# Designing a minibinder for a STAS/SEC14 domain-containing protein

The target is a STAS/SEC14 domain-containing protein from Verrucomicrobiota.

Target sequence: MPFEYSWEERGFYCRFWGEVPEWEIKAKNVNFSNDPRCDDCLYQILDGTDIDAFILPAQGITKIASNDIGMCAYLKSLSVVLVGTKPEVRDVFQQYVSTCLRMNITWKFHICETLEQARKWLKQQEKVRSREKNPNANSKLENRT

Starting binder: NEEKEFYEKIGDDLADLLNKILTSDDEEKIQEYAEDYKNILEEDLGFSDKKTEKILEFILELR

A model of the two together, with the target as the first chain:
Amino acid sequence: MPFEYSWEERGFYCRFWGEVPEWEIKAKNVNFSNDPRCDDCLYQILDGTDIDAFILPAQGITKIASNDIGMCAYLKSLSVVLVGTKPEVRDVFQQYVSTCLRMNITWKFHICETLEQARKWLKQQEKVRSREKNPNANSKLENRT
Amino acid sequence: NEEKEFYEKIGDDLADLLNKILTSDDEEKIQEYAEDYKNILEEDLGFSDKKTEKILEFILELR
């Protein structure tokens, strides 16, 4: 496989490296969408720590975001974190995120430099979800001054 | 290679069909495009009938 992935208890981890063509991203999304664990998934990590560049045609980002629209039928709330060591890689991630938001994809996105930062952000997202489900507990914990 | 060609064609076809579904004024054409979209999801990508129906309902609501 030109990428690797694993299912976590509440999420999906995938890792790409080197030069990443559009078709590898599509293959990953098909593997994710076809697994029954997708329906209960709370987050996806795209680990691009070792990505050097994306090899995308004209309109490639729009095409990827367009193909992802159908997943919103099943995944209204998903936390997507995109890890890129290189600024050029993070620029591509930002273009993708901006395109998704313009298309009204309802996911939460975060772009960061390290997997450690990604894991910290996901822990914070879990706390936000916990507060939304139990507002009285959150009120007690957040004490106002 | 064959995986590259497969996924590139699928991605291109789905994006083209989505654009046609969202922009066509001809209801019979919209149904043809939706059926082609459905067939790609089910026959080429292996999606279940239930998941495919939800995706198409969502897409048609975007119009």

All structures and binding outcomes here are computed predictions rather than measurements.

1. How does L45F/G46A/F58N compare with the starting binder? The calculation strongly disfavors it, so the start stands. Originally, L45 in binder helix 2 rests against target V30, loop residue G46 grazes target N34, and F58 in helix 3 covers target I69, C72 and A73. The variant cannot be placed reliably. Polar asparagine may suit that nonpolar patch poorly, but any of the substitutions could be responsible.

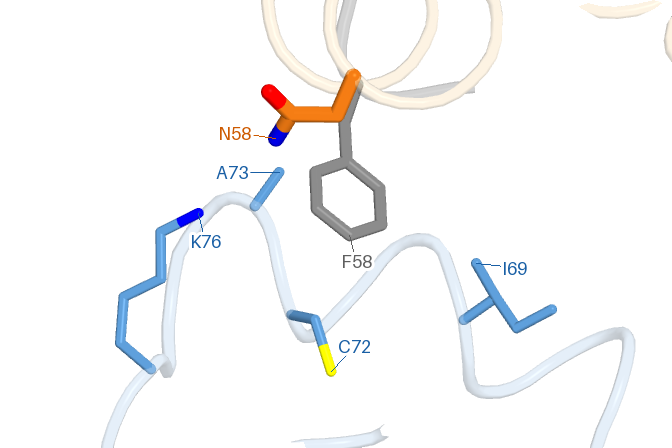
F58N laid onto the earlier pose near target I69, C72 and A73, with the old side chain gray, the new one orange and target residues blue. Dashes in these pictures mark polar contacts in a single prediction; some don't hold up in repeat predictions, and the text doesn't count them.

2. What does G11M/F47L do? It is favored and becomes the best design so far. In binder helix 1, G11 hardly reaches the target, whereas M11 lies against target E22, K26, K63, I64 and N67 and makes a backbone hydrogen bond to N67. Methionine plausibly fills space that glycine leaves empty, although its effect is not isolated. In the loop, L47 keeps F47's contact with target S33 but loses N34. Binder K51 also gains a salt bridge to target D39.

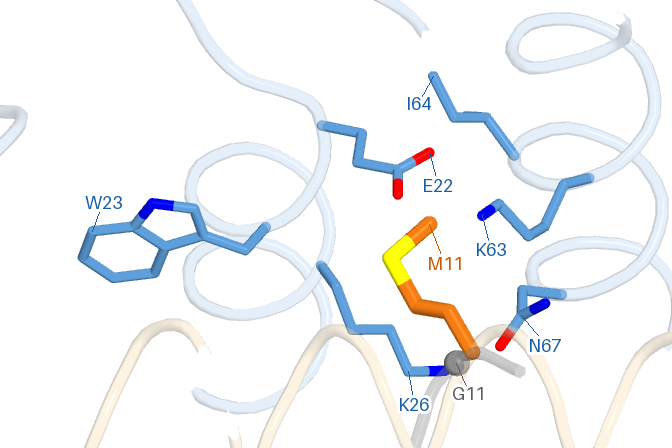
G11M among target E22, K26, K63, I64 and N67.

3. What follows from adding I10D/Y37N/K54T? This step is heavily disfavored and is dropped. Beforehand, these positions make only light contact: I10 in helix 1 with target K26 and N67, Y37 in helix 2 with target S66, and K54 in helix 3 with target A73 and Y74. Afterward, no dependable arrangement emerges. Such marginal contacts explain little; replacing I10 and Y37 with small polar residues might instead unsettle the binder's fold.

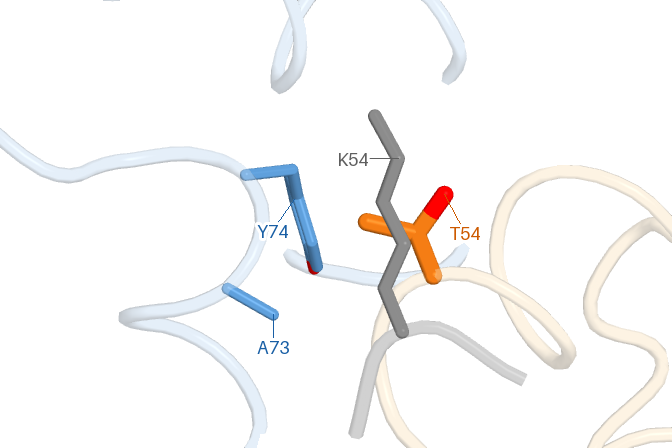
K54T beside target A73 and Y74.

4. How does E8Q/L45A fare? The calculation favors it, and both substitutions carry forward. E8 in binder helix 1 sits near the similarly charged target E22, while neutral Q8 hydrogen-bonds to it, probably relieving repulsion. Binder A45 preserves leucine's contact with target V30 and its backbone hydrogen bond to target N34, suggesting that a large side chain is unnecessary there.

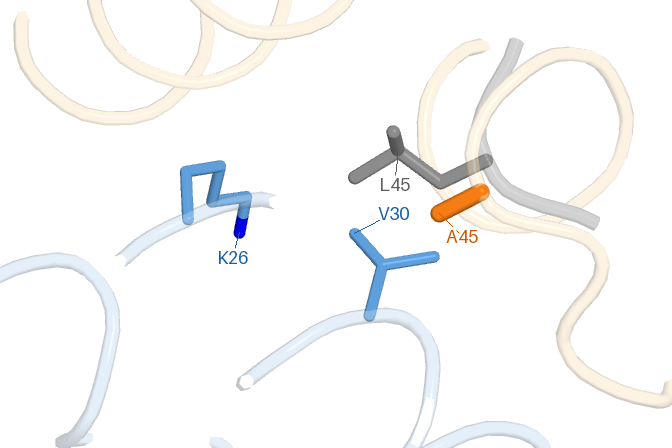
L45A near target K26 and V30.

5. What is the effect of L14E/L18M/G46N? The calculation is about indifferent, and the step 4 design stays. In helix 1, position 14 trades contact with target N67 for a salt bridge to target K26, and M18 meets target S66 as leucine does. N46, like glycine, only skims target N34. Binder M11 loses its hydrogen bond to target N67, so gains and losses may cancel.

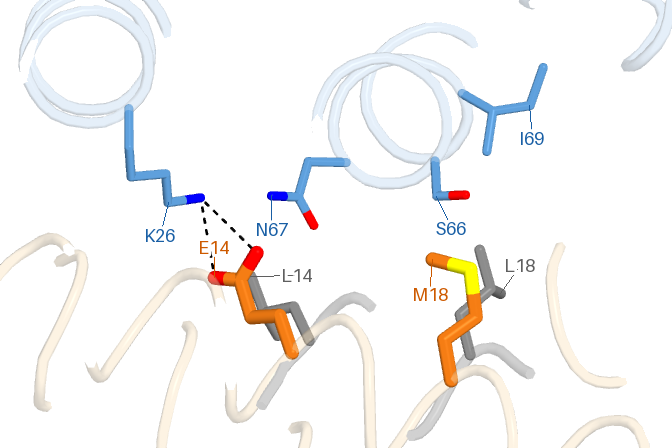
L14E/L18M with target K26, S66, N67 and I69.

6. Where does Y7F/L18Q lead? It is strongly disfavored and set aside. In helix 1, F7 retains tyrosine's contacts with target W23, K26, A27 and V30. Q18, however, only brushes target S66 and I69, where leucine sits firmly against S66, and binder L14 loses target N67. The contacts point toward a need for a nonpolar residue at 18, though the missing tyrosine hydroxyl could also matter.

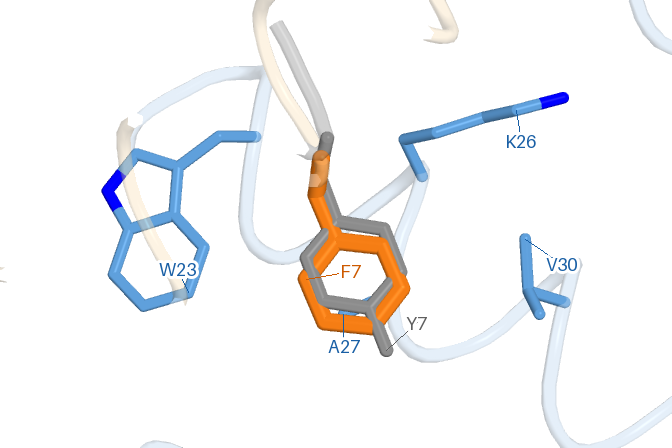
Y7F against target W23, K26, A27 and V30.

7. What happens with M11S/K51V/K54R? The calculation disfavors it, so it is not kept. The binder repositions: S11 hydrogen-bonds to the target backbone at N67, G70 and M71, replacing methionine's contacts with target E22, K26 and K63. In helix 3, V51 meets target N104 and cannot form lysine's salt bridge to target D39, while position 54 loses target Y74. Removing these anchors together may explain the shift.

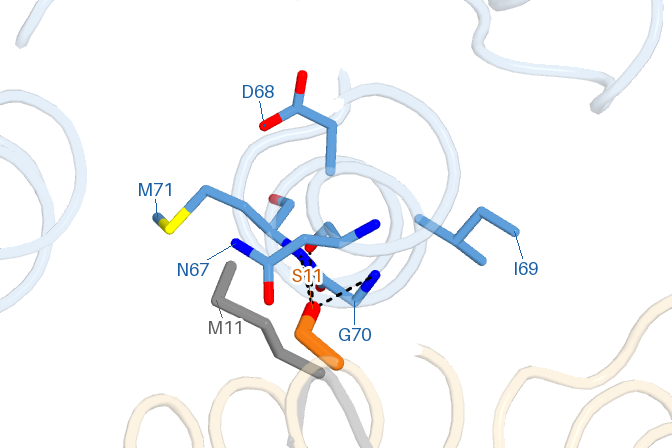
M11S near target N67, G70 and M71, with the old binder laid onto the new pose.

8. How is K4Y/I55T judged? It is disfavored by a wide margin and discarded. Y4 in helix 1 contacts target W23, as lysine does. I55 in helix 3 spans target G70 and Y74, whereas T55 hydrogen-bonds to the G70 backbone and loses Y74. The new bond may be poor compensation for nonpolar contact with the ring, although K4Y is not tested separately.

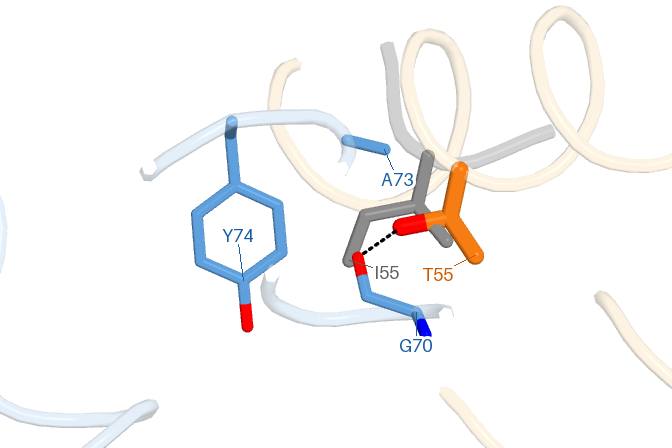
I55T beside target G70, A73 and Y74.

9. What comes of Q8M/L18T? This pair is disfavored, leaving the best design so far unchanged. M8 touches target E22, W23 and K26 but gives up glutamine's hydrogen bond to E22. T18 exchanges leucine's contact with target S66 for a glancing approach to S66 and I69. As in step 6, a polar residue seems to fill this spot poorly.

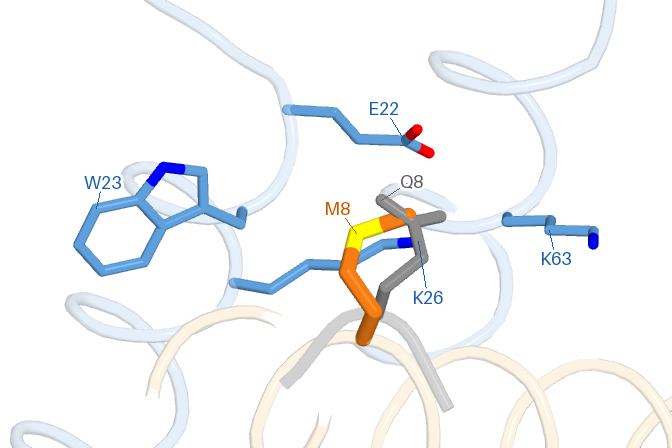
Q8M among target E22, W23, K26 and K63.

10. How does the calculation treat M11V/L14K/K54Q? It strongly disfavors the step, and nothing is retained. Before the change, binder M11 reaches target E22, K26 and K63, L14 meets target N67, and K54 meets target Y74. The variant has no trustworthy placement. Valine may be too short to replace methionine, and binder K14 could repel target K26, the partner of E14 in step 5.

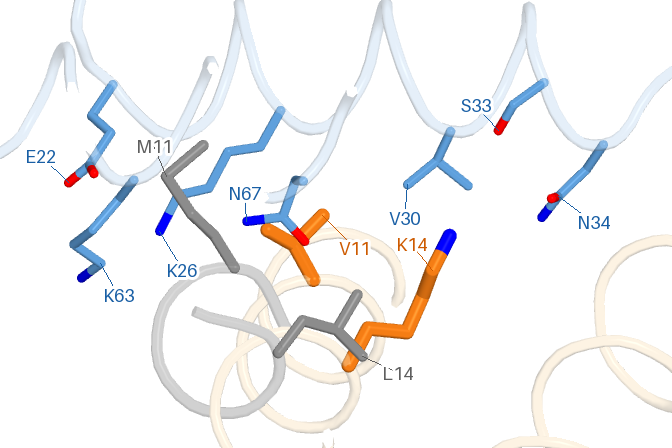
M11V/L14K with target E22, K26, V30, K63 and N67.

11. What about Q8N/G46A? It is sharply disfavored and dropped. The binder sits differently, with N8 hydrogen-bonding to target S33 and N34 instead of E22, and A46 losing glycine's faint contact with target N34. The shorter amide may not reach its old partner, or alanine may strain a loop that tolerates glycine and asparagine.

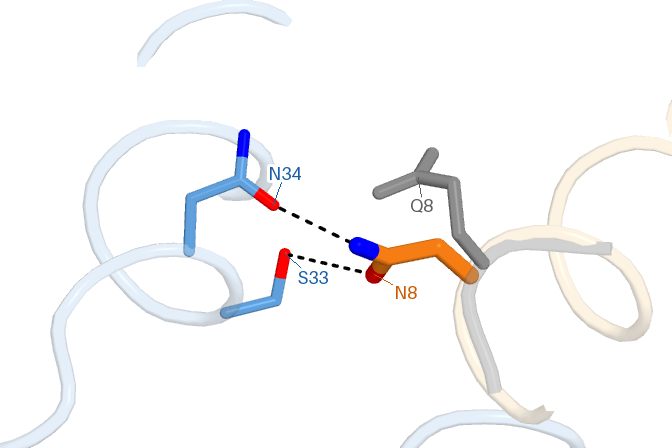
Q8N near target S33 and N34, with the old binder laid onto the new pose.

12. What does Q8H/D12V bring? The result is strongly disfavored, so the step 4 design remains. In an altered orientation, H8 hydrogen-bonds to target N34 rather than E22. D12 in helix 1 forms a salt bridge with target K63, while V12 merely grazes target N67. That bridge may outweigh the aspartate's closeness to acidic target E22, though the change at 8 clouds the inference.

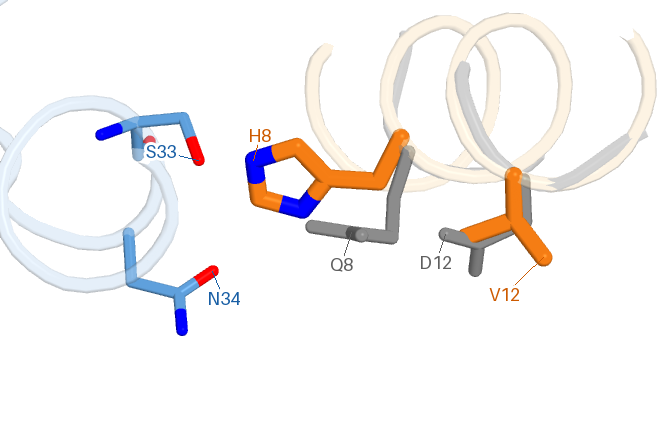
Q8H/D12V with target S33 and N34, the old binder laid onto the new pose.

13. How does L18I/L56V/F58G turn out? It is favored by the calculation and becomes the best design so far. Position 18 moves from target S66 to I69, a plausible hydrophobic match for isoleucine. Position 56 in helix 3 has no lasting target contact either way. G58 surrenders phenylalanine's patch and only brushes target A73, so the ring is dispensable in this combination. Binder M11 gains contact with target V30 and N67, and Q8 leaves target E22 for W23. No single substitution can take the credit.

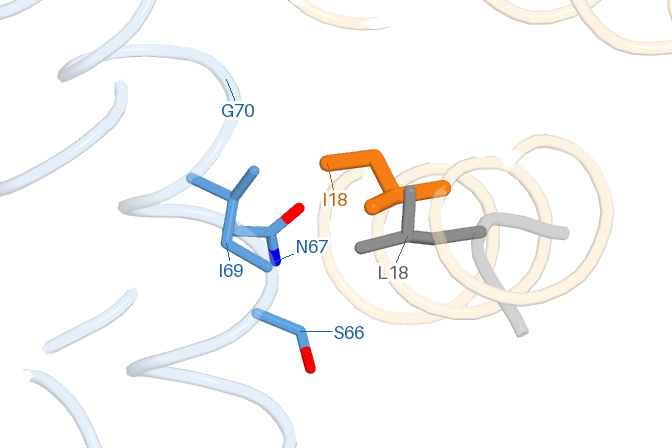
L18I beside target S66, N67, I69 and G70.

14. What is the result of adding E35K/D49E? It is neither favored nor disfavored to any real degree, and is not adopted. Position 35 in helix 2 and position 49 in helix 3 make no persistent target contact before or after, which probably explains why even a charge reversal matters little.

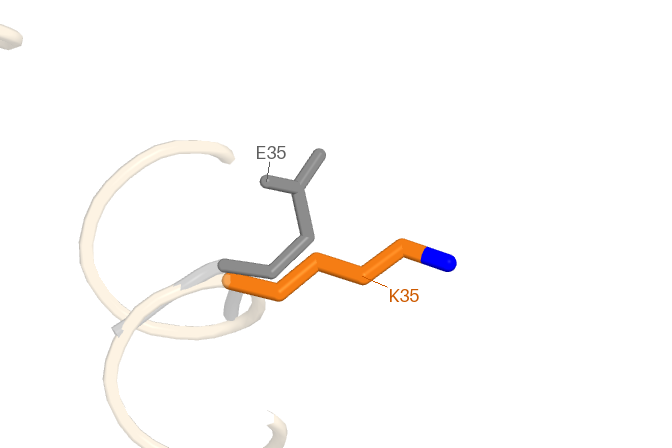
E35K, with no target residue close enough to draw.

15. How does A15K/I55R perform? The calculation heavily disfavors it, and it is discarded. A15 in helix 1 nestles against target K63 and makes a backbone hydrogen bond to target N67, while I55 covers target G70 and Y74. The variant finds no convincing position. Long, positive side chains may crowd both sites, with binder K15 also repelling target K63.

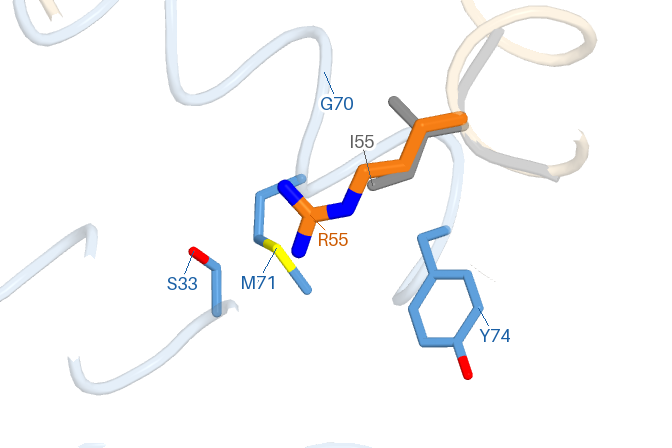
I55R laid onto the earlier pose near target S33, G70, M71 and Y74.

16. What happens on introducing D12N/A45W? The pair is strongly disfavored and left behind. D12 now bridges to both target K26 and K63; neutral N12 offers a hydrogen bond to K26 and simple contact with K63. W45 keeps the backbone hydrogen bond to target N34 and reaches target V30, which binder M11 loses. Lost charge pairing and added bulk are both plausible causes.

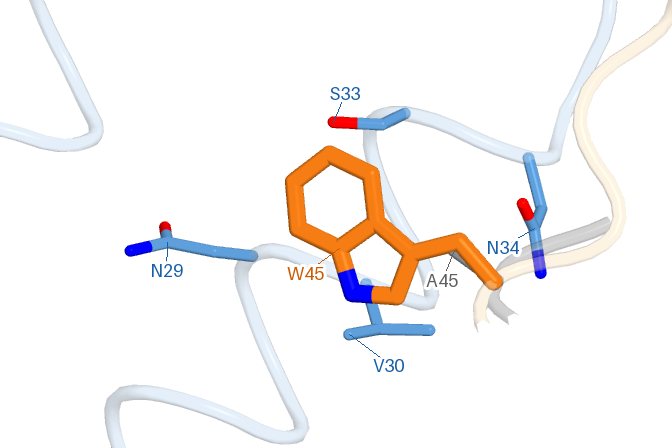
A45W near target N29, V30, S33 and N34.

17. Where does N1S/E2K/K50R stand? It comes out roughly level, and the best design so far is retained. Positions 1 and 2 at the binder's amino terminus and 50 in helix 3 have no stable target contact in either version, consistent with the small effect.

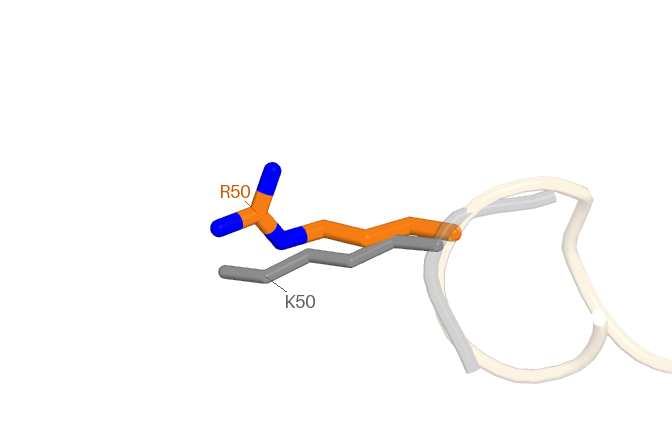
K50R, with no target residue near enough to show.

18. What does K51L/I55A yield? The calculation strongly disfavors it, and it is not kept. Binder K51 pairs with target D39, hydrogen-bonds to the target backbone at S33 and D35, and joins I55 against target Y74. The variant cannot be positioned with confidence. Leucine cannot supply those polar bonds, and alanine probably leaves a gap over target G70 and Y74.

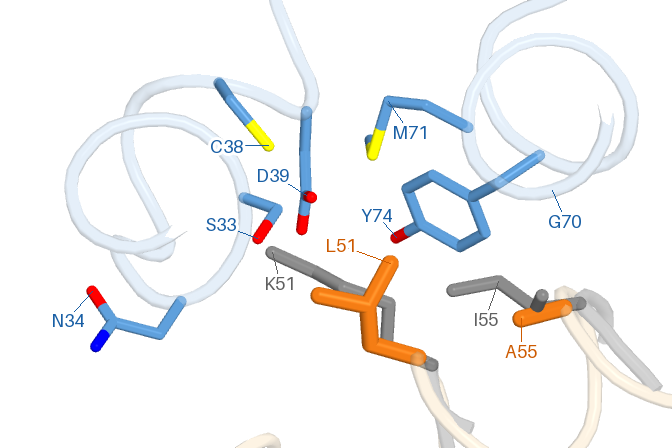
K51L/I55A laid onto the earlier pose near target S33, D39, G70 and Y74.

The best design overall comes from step 13 and carries E8Q/G11M/L18I/L45A/F47L/L56V/F58G. The calculation strongly favors it over the start and predicts its interface with confidence.

Final binder: NEEKEFYQKIMDDLADLINKILTSDDEEKIQEYAEDYKNILEEDAGLSDKKTEKIVEGILELR

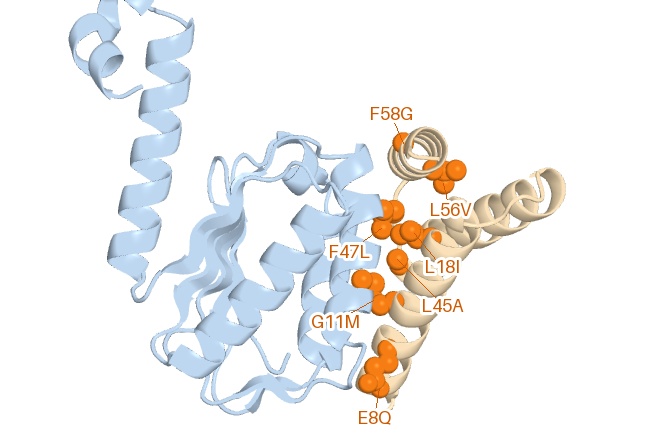
The whole final complex, with the target pale blue, the binder pale orange and side chains that differ from the start as orange spheres.

The predictions favor an interface carried mainly by binder helices 1 and 3, though grouped substitutions make each preference an inference. In helix 1, E3, K4, aromatic Y7 and neutral Q8 gather around target W23. Position 11 suits a long nonpolar chain reaching target K26, V30 and N67, and position 12 an acid between target K26 and K63. Small alanine fits at 15, and a hydrophobic residue at 18 faces target I69. Small A45 and nonpolar L47 suffice beside target S33 and N34. In helix 3, the predictions favor lysine at 51 for target D39 and isoleucine at 55 for target G70 and Y74, with K54 alongside. They argue against shortening 11, removing the charge at 12 or 51, asparagine or histidine at 8, long or very bulky residues at 15 or 45, alanine at 46, and polar residues at 18 or 55.